# Antibody Fv variants against a helix-hairpin-helix protein

The target is Helix-hairpin-helix DNA-binding motif class 1 domain-containing protein.

Target sequence: MKKLKYSILAAAFCMLPVTLTYANVDTSAITQQVKQAALNINTADVSQLSKLPGIGKKKAQAIIDYREAKGNFTSLEDLKMVKGIGKKLAAKLEGKVSF

Starting Fv, with each chain numbered sequentially: VH: EVQLVQSGAEVKKPGESLKISCKGSGYTFDEYFIGWVRQMPGKGLEWMGYIAPYNGHARYSEKFKVQVTISADKSISTAYLQWSSLKASDTAMYYCARDAIEGSYQGAMDVWGQGTLVTVSS VL: DIVMTQTPLSLSVTPGQPASISCRSSQSLLNNRGKNSLHWYLQKPGQSPQLLIYEASKRASGVPDRFSGSGSGTDFTLKISRVEAEDVGVYYCMQDYYFPDTFGQGTKVEIK

Predicted starting complex, target first:
């Protein structure tokens, strides 16, 4: 329930797909694809990170600097440790990154 | 001369609250994390968590995240470690340390406070 | 959490002789840039810890060259080429590649 509010999942298969509303939702919703794979924030390079909304080269490097100094992120909340990534920007990354 | 100066020793009873401090000087305080490390009597070092002073966001080792609160006031270059209800098992030496995010010492704690001894006994 | 295992836990050394301390991590500490996220600290009696070695092999500022660090991945060594009285204390390895940061148990170094 709560997790679904934070997911931008279109259905795709991968981990879900999911309760699907029943009578009126055809299994073609299962083939409705998750628009794109989430970017792994812990392995991505500067070029990949810079493609995220609100993340330019400076913030991309700051993400890498943090994870190399303090280890892997485990949630969007952890991204707020990075200078320049506050509540609004972390929220924009919901569904676009993985850990 | 980069320094971290901690508040003095505390003797408390179980159930009391406590807030100890760590004041930085000689550097730009909000450019570094401040980490907290516990050393129980006769034991080794345990990493507790750290804080980004520039936005006040803290991250905790799982063992400590419900036991303590880490905070900072960057306007006075000070980080804090706080208990709402002390237990006898909280008796220990507590160190703060500056934690480099970038640069040569990236990931290491290069400057440490002198420690604050907290004694909790009935 | 990453387990850091130090051996020996206690070491008694004749002045002027070498000392060697091993640190083993439960997972590799070699990061994507080819650097080991492993650091060594010394806590002298009655004092705060101080940084000795960072990134497995680099001496911190002001640390004498009789201290050296080596190793990569999961196995690391701190060596003191010639132990002096001021080197007594407890030596800790620490990793910061995985959250949370974790310390080894410590190795107490004493003079015979």
């Amino acid at each position: 329930m709560k997790k679904l509010k934070y997911s931008i999942l279109a259905a795709a298969f991968c981990m879900l797909p999911v309760t699907l509303t029943y009578a009126n939702v055809d299994t073609s919703a299962i083939t409705q694809q998750v628009k794109q794979a989430a970017l792994n924030i812990n392995t991505a390079d500067v070029s990949q990170l810079s493609k995220l909304p609100g993340i330019g080269k400076k913030k991309a490097q700051a993400i890498i600097d943090y994870r190399e100094a303090k280890g892997n992120f485990t949630s969007l909340e952890d991204l707020k440790m990075v200078k320049g990534i506050g509540k609004k920007l972390a929220a924009k990354l919901e569904g676009k990154v993985s850990f | 001369e980069v320094q971290l100066v901690q508040s003095g020793a505390e003797v408390k009873k179980p159930g009391e609250s406590l807030k100890i401090s760590c004041k930085g000087s000689g550097y730009t305080f909000d450019e570094y994390f401040i980490g907290w490390v516990r050393q129980m009597p006769g034991k080794g070092l345990e990493w507790m968590g750290y804080i980004a002073p520039y936005n006040g966001h803290a991250r905790y080792s799982e063992k400590f995240k419900v036991q303590v609160t880490i905070s900072a006031d960057k306007s006075i270059s000070t980080a804090y470690l706080q208990w709402s209800s002390l237990k006898a098992s909280d008796t220990a030496m507590y160190y703060c340390a500056r934690d480099a995010i970038e640069g040569s010492y990236q990931g290491a704690m290069d400057v440490w406070g002198q420690g604050t001894l907290v004694t909790v006994s009935s | 959490d990453i387990v850091m295992t130090q051996t020996p836990l206690s070491l008694s050394v004749t002045p002027g002789q070498p000392a060697s301390i091993s640190c083993r991590s439960s997972q590799s500490l070699l990061n994507n840039r080819g650097k080991n996220s492993l650091h060594w600290y010394l806590q002298k009696p009655g004092q705060s810890p101080q940084l000795l070695i960072y990134e497995a092999s680099k001496r911190a500022s002001g640390v004498p060259d009789r201290f050296s660090g080596s190793g990569s991945g999961t196995d690391f060594t701190l060596k003191i080429s010639r132990v002096e009285a001021e080197d007594v204390g407890v030596y800790y390895c620490m990793q910061d590649y995985y959250f949370p940061d974790t310390f080894g148990q410590g190795t107490k170094v004493e003079i015979k």

All structures and binding effects here are computed estimates that only experiments could confirm.

## The VH loops around target D65 and Y66

With VH Q106W, predicted affinity is about the same as for the starting Fv, which remains the working design. The glutamine, in CDR-H3, hydrogen bonds to the backbone of target D65 and rests against target A69. Tryptophan gives up that bond but lies against both residues, and VL N32 gains contact with target E68. The added packing may make up for the lost polar interaction.

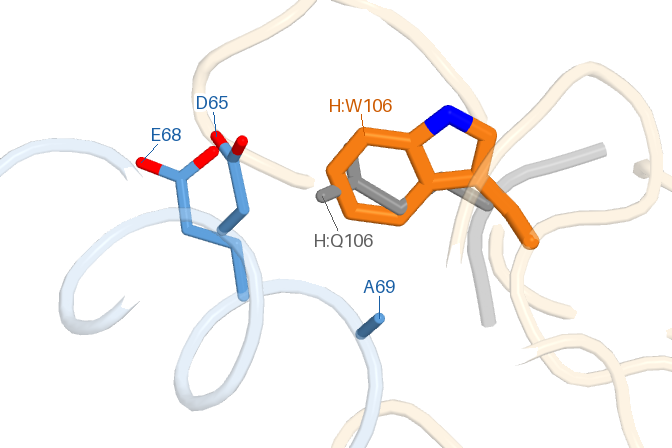
VH Q106W is shown near target D65, E68 and A69, with the old side chain gray, the new one orange and target residues blue. Throughout, dashed lines are the polar contacts of just the one model drawn; the text goes by what most predictions agree on, which may be fewer bonds.

VH Y50E is expected to reduce affinity and is set aside. This CDR-H2 tyrosine hydrogen bonds to target Y66 and packs against target Y66, K70 and M81. The mutant cannot be placed reliably, so its contacts are unknown. A short, charged glutamate is probably a poor substitute for a ring covering aromatic and aliphatic surface.

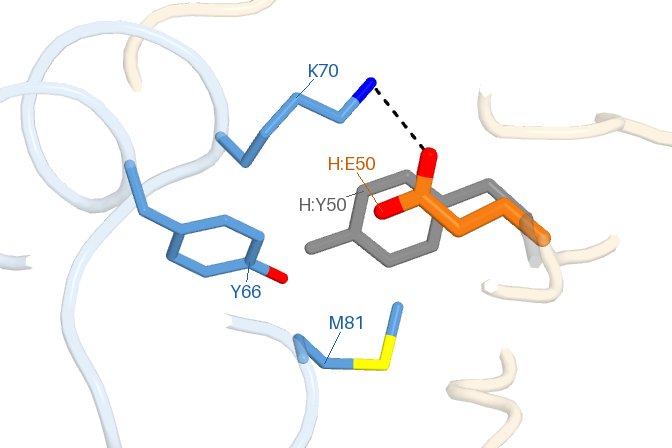
VH Y50E is shown with target Y66, K70 and M81.

Predicted affinity falls sharply with VH I101G, so the working design keeps its isoleucine. That CDR-H3 residue only grazes target D65, and the mutant has no dependable modelled position, so the contacts do not explain the loss. One possibility is that glycine, with its flexible backbone and no side chain, loosens the loop.

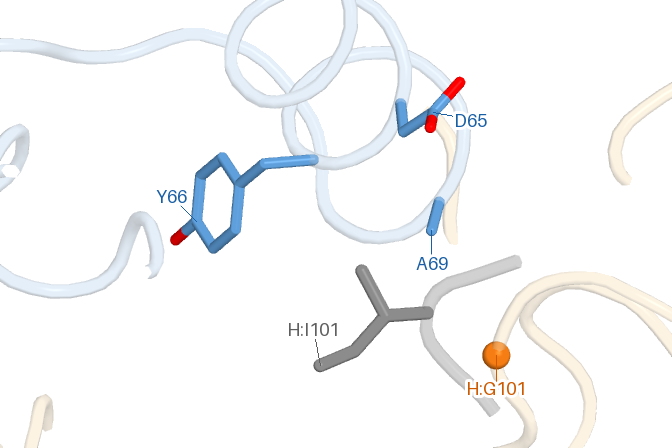
VH I101G is laid onto the earlier design's pose beside target D65, Y66 and A69.

## The VL charges facing target E68 and K70

The VL R33N mutant is far less likely to bind, by the model, and is dropped. The CDR-L1 arginine lies against target E68 and forms a salt bridge with it. No trustworthy pose emerges with asparagine, which is shorter and neutral. Reach and positive charge are plausibly what this position supplies.

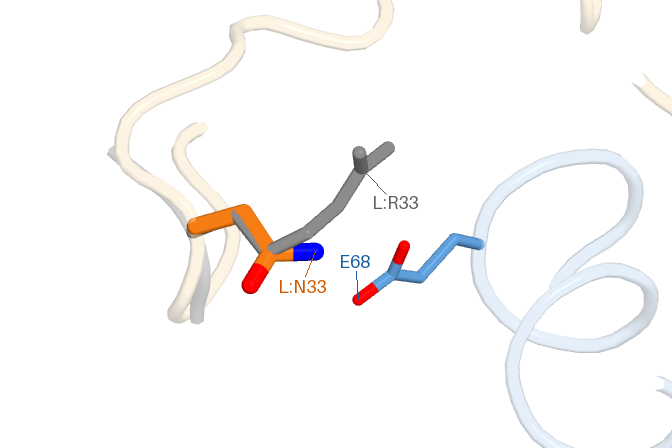
VL R33N is overlaid on the earlier design's pose next to target E68.

VL D101N leaves predicted affinity essentially unchanged and is not carried forward. The CDR-L3 aspartate forms a salt bridge with target K70, whereas asparagine makes no lasting contact. Salt bridges need not be equally valuable: here the attraction may only just repay the cost of stripping water from the charges.

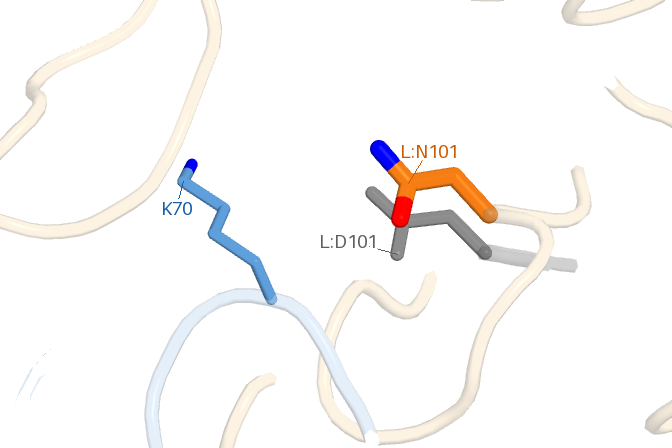
VL D101N is shown with target K70.

## CDR-H2 and the CDR3 loops, from target A69 to M81

Predicted affinity holds steady with VH H57N, and the working design stays as it is. The CDR-H2 histidine hydrogen bonds to the backbone of target E77 and touches target E77, K80 and M81. Asparagine contacts only target K80, bonding to its backbone, while VH I101 gains packing against target D65 and Y66. The histidine's particular contacts appear replaceable.

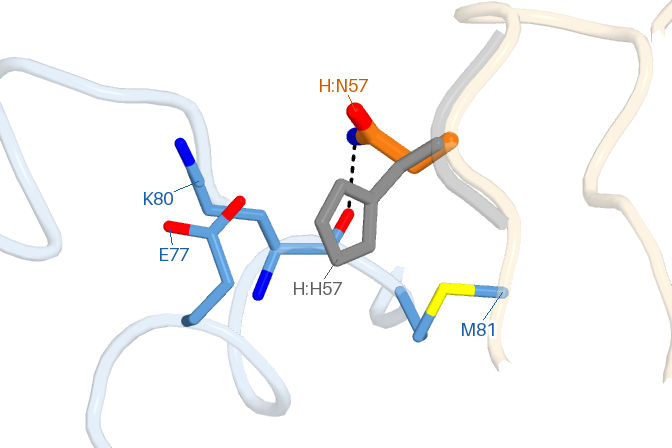
VH H57N is shown among target E77, K80 and M81.

With VH H57L + VL D96T, predicted affinity rises sharply, and this mutant becomes the working design. The leucine retains only the histidine's packing against target K80. In CDR-L3, the aspartate merely skims target E68 through G71, but threonine hydrogen bonds to the backbone of target A69, and its own backbone bonds to that of target G71. Elsewhere, VH I101 settles against target A69 and K70, VH E102 meets target D65, and VH Y54 leaves target V82.

Removing a negative charge near backbone carbonyls may let CDR-L3 approach more closely. Neither substitution is tested alone, however, so the credit belongs to the pair.

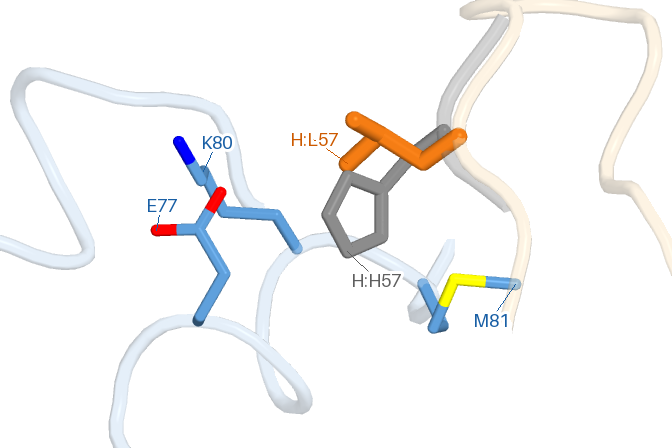
VH H57L is shown with target E77, K80 and M81.

VH Y50F makes little difference to predicted affinity, and tyrosine stays. Phenylalanine loses both the hydrogen bond and the packing with target Y66 but still covers target K70 and M81. Set beside the glutamate mutant, this suggests that the ring matters more than its hydroxyl.

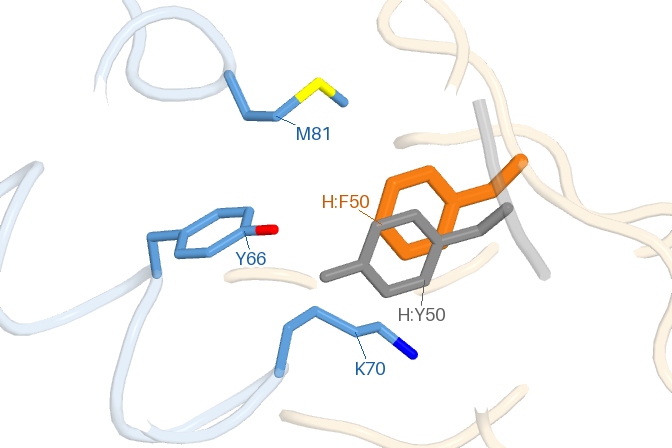
VH Y50F is shown beside target Y66, K70 and M81.

The combination VH Y50F + VH G107D is expected to reduce affinity greatly and is discarded. VH G107, in CDR-H3, makes only glancing contact with target A69 and K70, and the mutant's placement is uncertain. Since VH Y50F alone is tolerated, suspicion falls on the aspartate. It may crowd the interface or disturb a loop shape that depends on glycine.

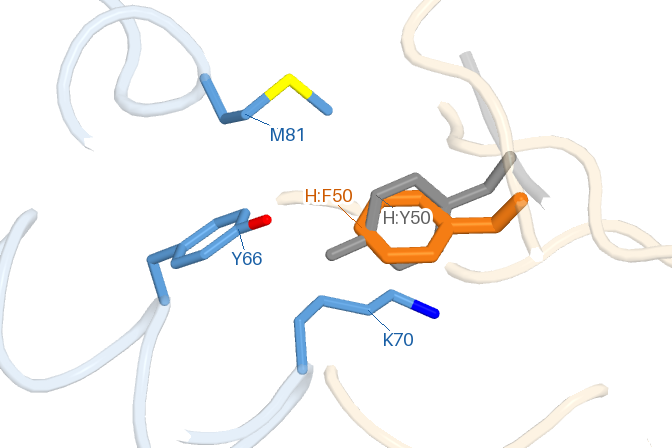
The VH Y50F substitution of this pair is shown with target Y66, K70 and M81.

## CDR-H3 and CDR-L1 along the target helix

For VH D99Q + VL N31R, predicted affinity stays level, and neither substitution is kept. In CDR-H3, glutamine turns the salt bridge with target K70 into a hydrogen bond and preserves the packing. In CDR-L1, arginine replaces a hydrogen bond to target E68 with packing and a salt bridge, and it also bonds to the backbone of target R67. VH L57 takes over from VH F33 against target M81, and VH I101 shifts from target A69 and K70 to D65. The substitutions could each be neutral, or their effects could cancel.

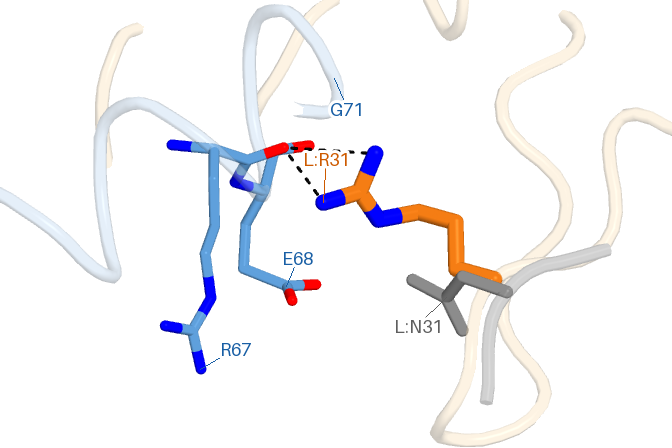
VL N31R is shown near target R67, E68 and G71, with the old binder laid onto the new pose.

VH E102Y makes the Fv less likely to bind, by the model, so glutamate is retained. This CDR-H3 residue touches target D65 despite their like charges. Tyrosine keeps the contact without the repulsion, and VL R33 gains packing against target E68, but VH Q106 loses its hold on the target D65 backbone and on target A69. Accommodating the ring may cost the loop more than removing the charge saves.

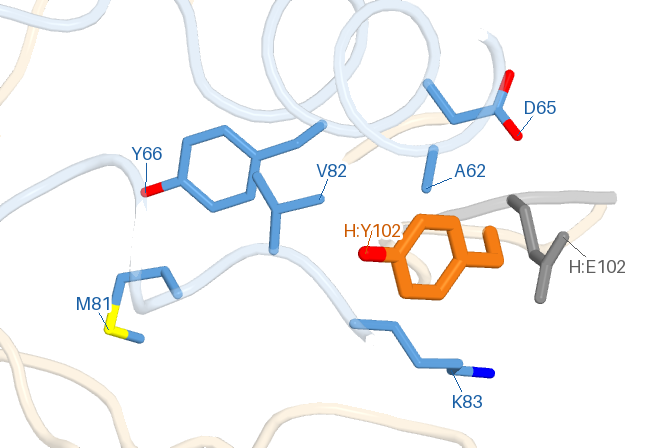
VH E102Y is shown with target A62, D65, Y66, M81, V82 and K83.

## Around the acidic target residues D78 and E68

Predicted affinity falls steeply with VH L57I + VH R59W, and the pair is rejected. In the working design's CDR-H2, the leucine rests on target K80, while the arginine hydrogen bonds to target Y66, forms a salt bridge with target D78 and packs against target D78 and M81. The mutant yields no reliable pose. Tryptophan cannot supply the charge, and isoleucine branches closer to the backbone than leucine, but their effects cannot be separated here.

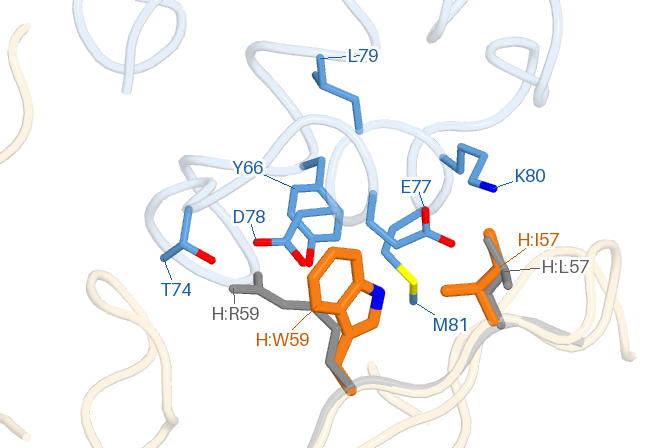
VH L57I + VH R59W is laid onto the earlier design's pose near target Y66, E77, D78, K80 and M81.

VL S37K is expected to enhance affinity and joins the working design. The CDR-L1 serine hardly reaches target E68, whereas lysine hydrogen bonds to its backbone. Packing also appears between VH Y54 and target V82, VH L57 and target M81, and VH I101 and target D65, although VH Q106 loses its bond to the target D65 backbone. A long, positive side chain seems well suited to this acidic spot near the end of the helix.

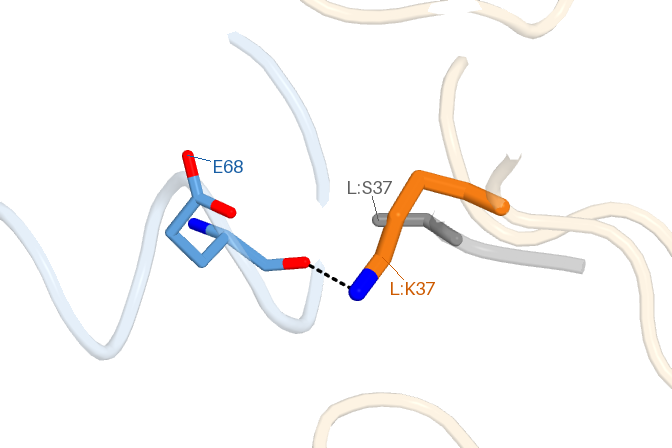
VL S37K is shown with target E68.

With VH R59N, predicted affinity falls, and arginine stays. Asparagine gives up the salt bridge to target D78 and the hydrogen bond to target Y66, and it only brushes target Y66 and M81. This single substitution supports the idea that arginine's length and charge are useful here, which also fits the result for the pair containing tryptophan.

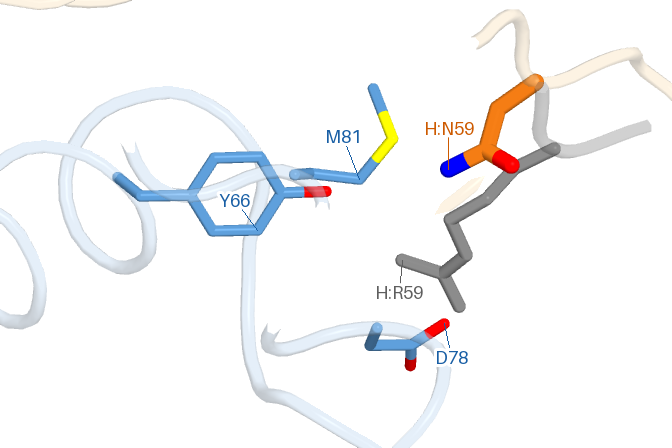
VH R59N is shown with target Y66, D78 and M81.

## The helix end and adjoining loop, target R67 to N72

The VH D99I mutant is more likely to bind, by the model, and becomes the working design. Aspartate packs against target K70 and forms a salt bridge with it, while isoleucine scarcely contacts it. VH Y54 gains packing with target M81, and VH Q106 with target E68. Lost are the VH Y54 bond to the target K83 backbone and the contacts of VH F33 with target M81 and VH I101 with target A69.

These exchanges do not clearly explain the gain. Isoleucine may support the base of CDR-H3 or avoid the cost of burying a charge. A dispensable salt bridge would also fit the level result of the pair containing VH D99Q.

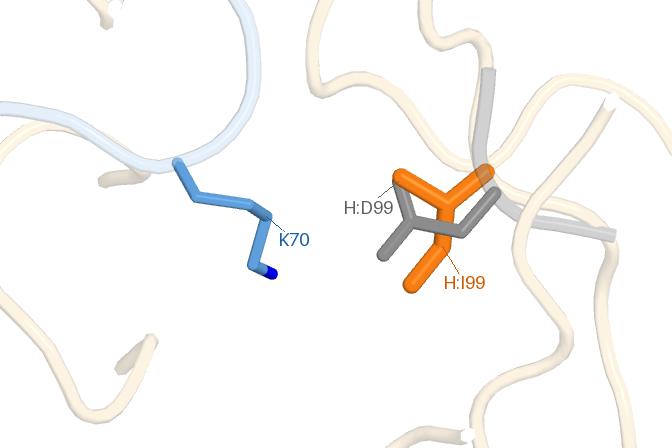
VH D99I is shown beside target K70.

VL N31K is expected to reduce affinity and is not adopted. Lysine trades asparagine's hydrogen bond to target E68 for packing there and a bond to the target R67 backbone. Among other shifts, VH F33 moves from target K70 to M81, VH Y54 loses packing with target M81, and VH Q106 bonds to the backbone of target D65 instead of its side chain. Unlike the earlier arginine, lysine forms no salt bridge to replace the lost bond. That may matter, though the arginine came with a second substitution and in a different working design.

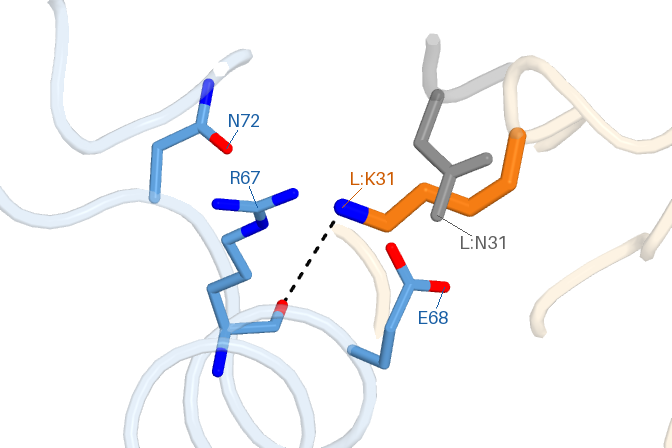
VL N31K is shown with target R67, E68 and N72.

Predicted affinity is much the same with VL Y97V, so the working design is unchanged. The CDR-L3 tyrosine lies over target G71 and N72 and hydrogen bonds to the latter, while valine makes only faint contact with target K70 through N72. The tyrosine's interactions apparently add little net benefit.

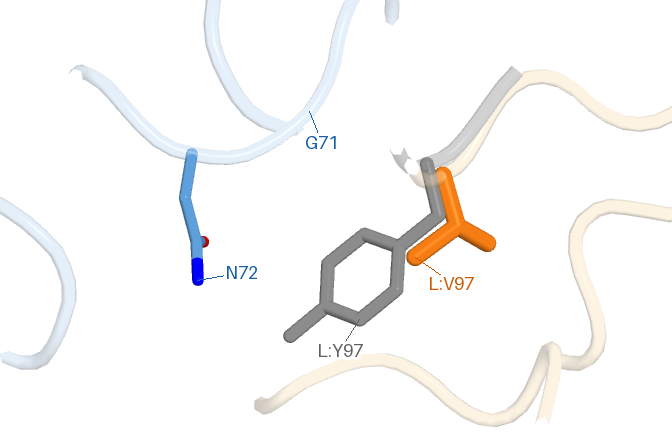
VL Y97V is shown with target G71 and N72.

## The interface as a whole

The best design overall carries VH H57L + VH D99I + VL S37K + VL D96T. Its predicted affinity is far above that of the starting Fv, and its interface is modelled with confidence.

Final Fv: VH: EVQLVQSGAEVKKPGESLKISCKGSGYTFDEYFIGWVRQMPGKGLEWMGYIAPYNGLARYSEKFKVQVTISADKSISTAYLQWSSLKASDTAMYYCARIAIEGSYQGAMDVWGQGTLVTVSS VL: DIVMTQTPLSLSVTPGQPASISCRSSQSLLNNRGKNKLHWYLQKPGQSPQLLIYEASKRASGVPDRFSGSGSGTDFTLKISRVEAEDVGVYYCMQTYYFPDTFGQGTKVEIK

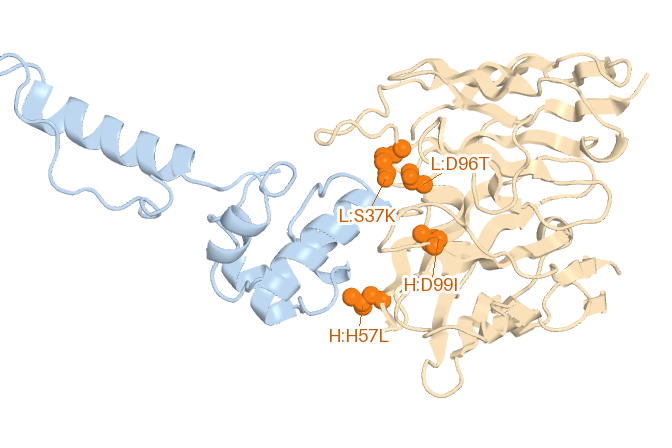
The whole final complex is shown with the target pale blue, the binder pale orange and the side chains that differ from the start as orange spheres.

Around target E68, the predictions favor long, positive side chains at VL 33 and VL 37, both of which form salt bridges with it in the final model. Placement of the charge matters, since asparagine is preferred to lysine at VL 31. Across target Y66, D78 and M81, they favor an aromatic ring at VH 50 and arginine at VH 59. VH F33, Y54 and N55 also line the modelled interface, but their preferences are untested.

Leucine at VH 57 and threonine at VL 96 are favored as a pair, and isoleucine is favored over aspartate at VH 99, despite the nearby target K70. VH 106, VL 97 and VL 101 tolerate the substitutions tried. The predictions argue against glutamate at VH 50, glycine at VH 101, tyrosine at VH 102 and probably aspartate at VH 107, and against exchanging the arginine at VL 33 or VH 59 for a short, neutral side chain.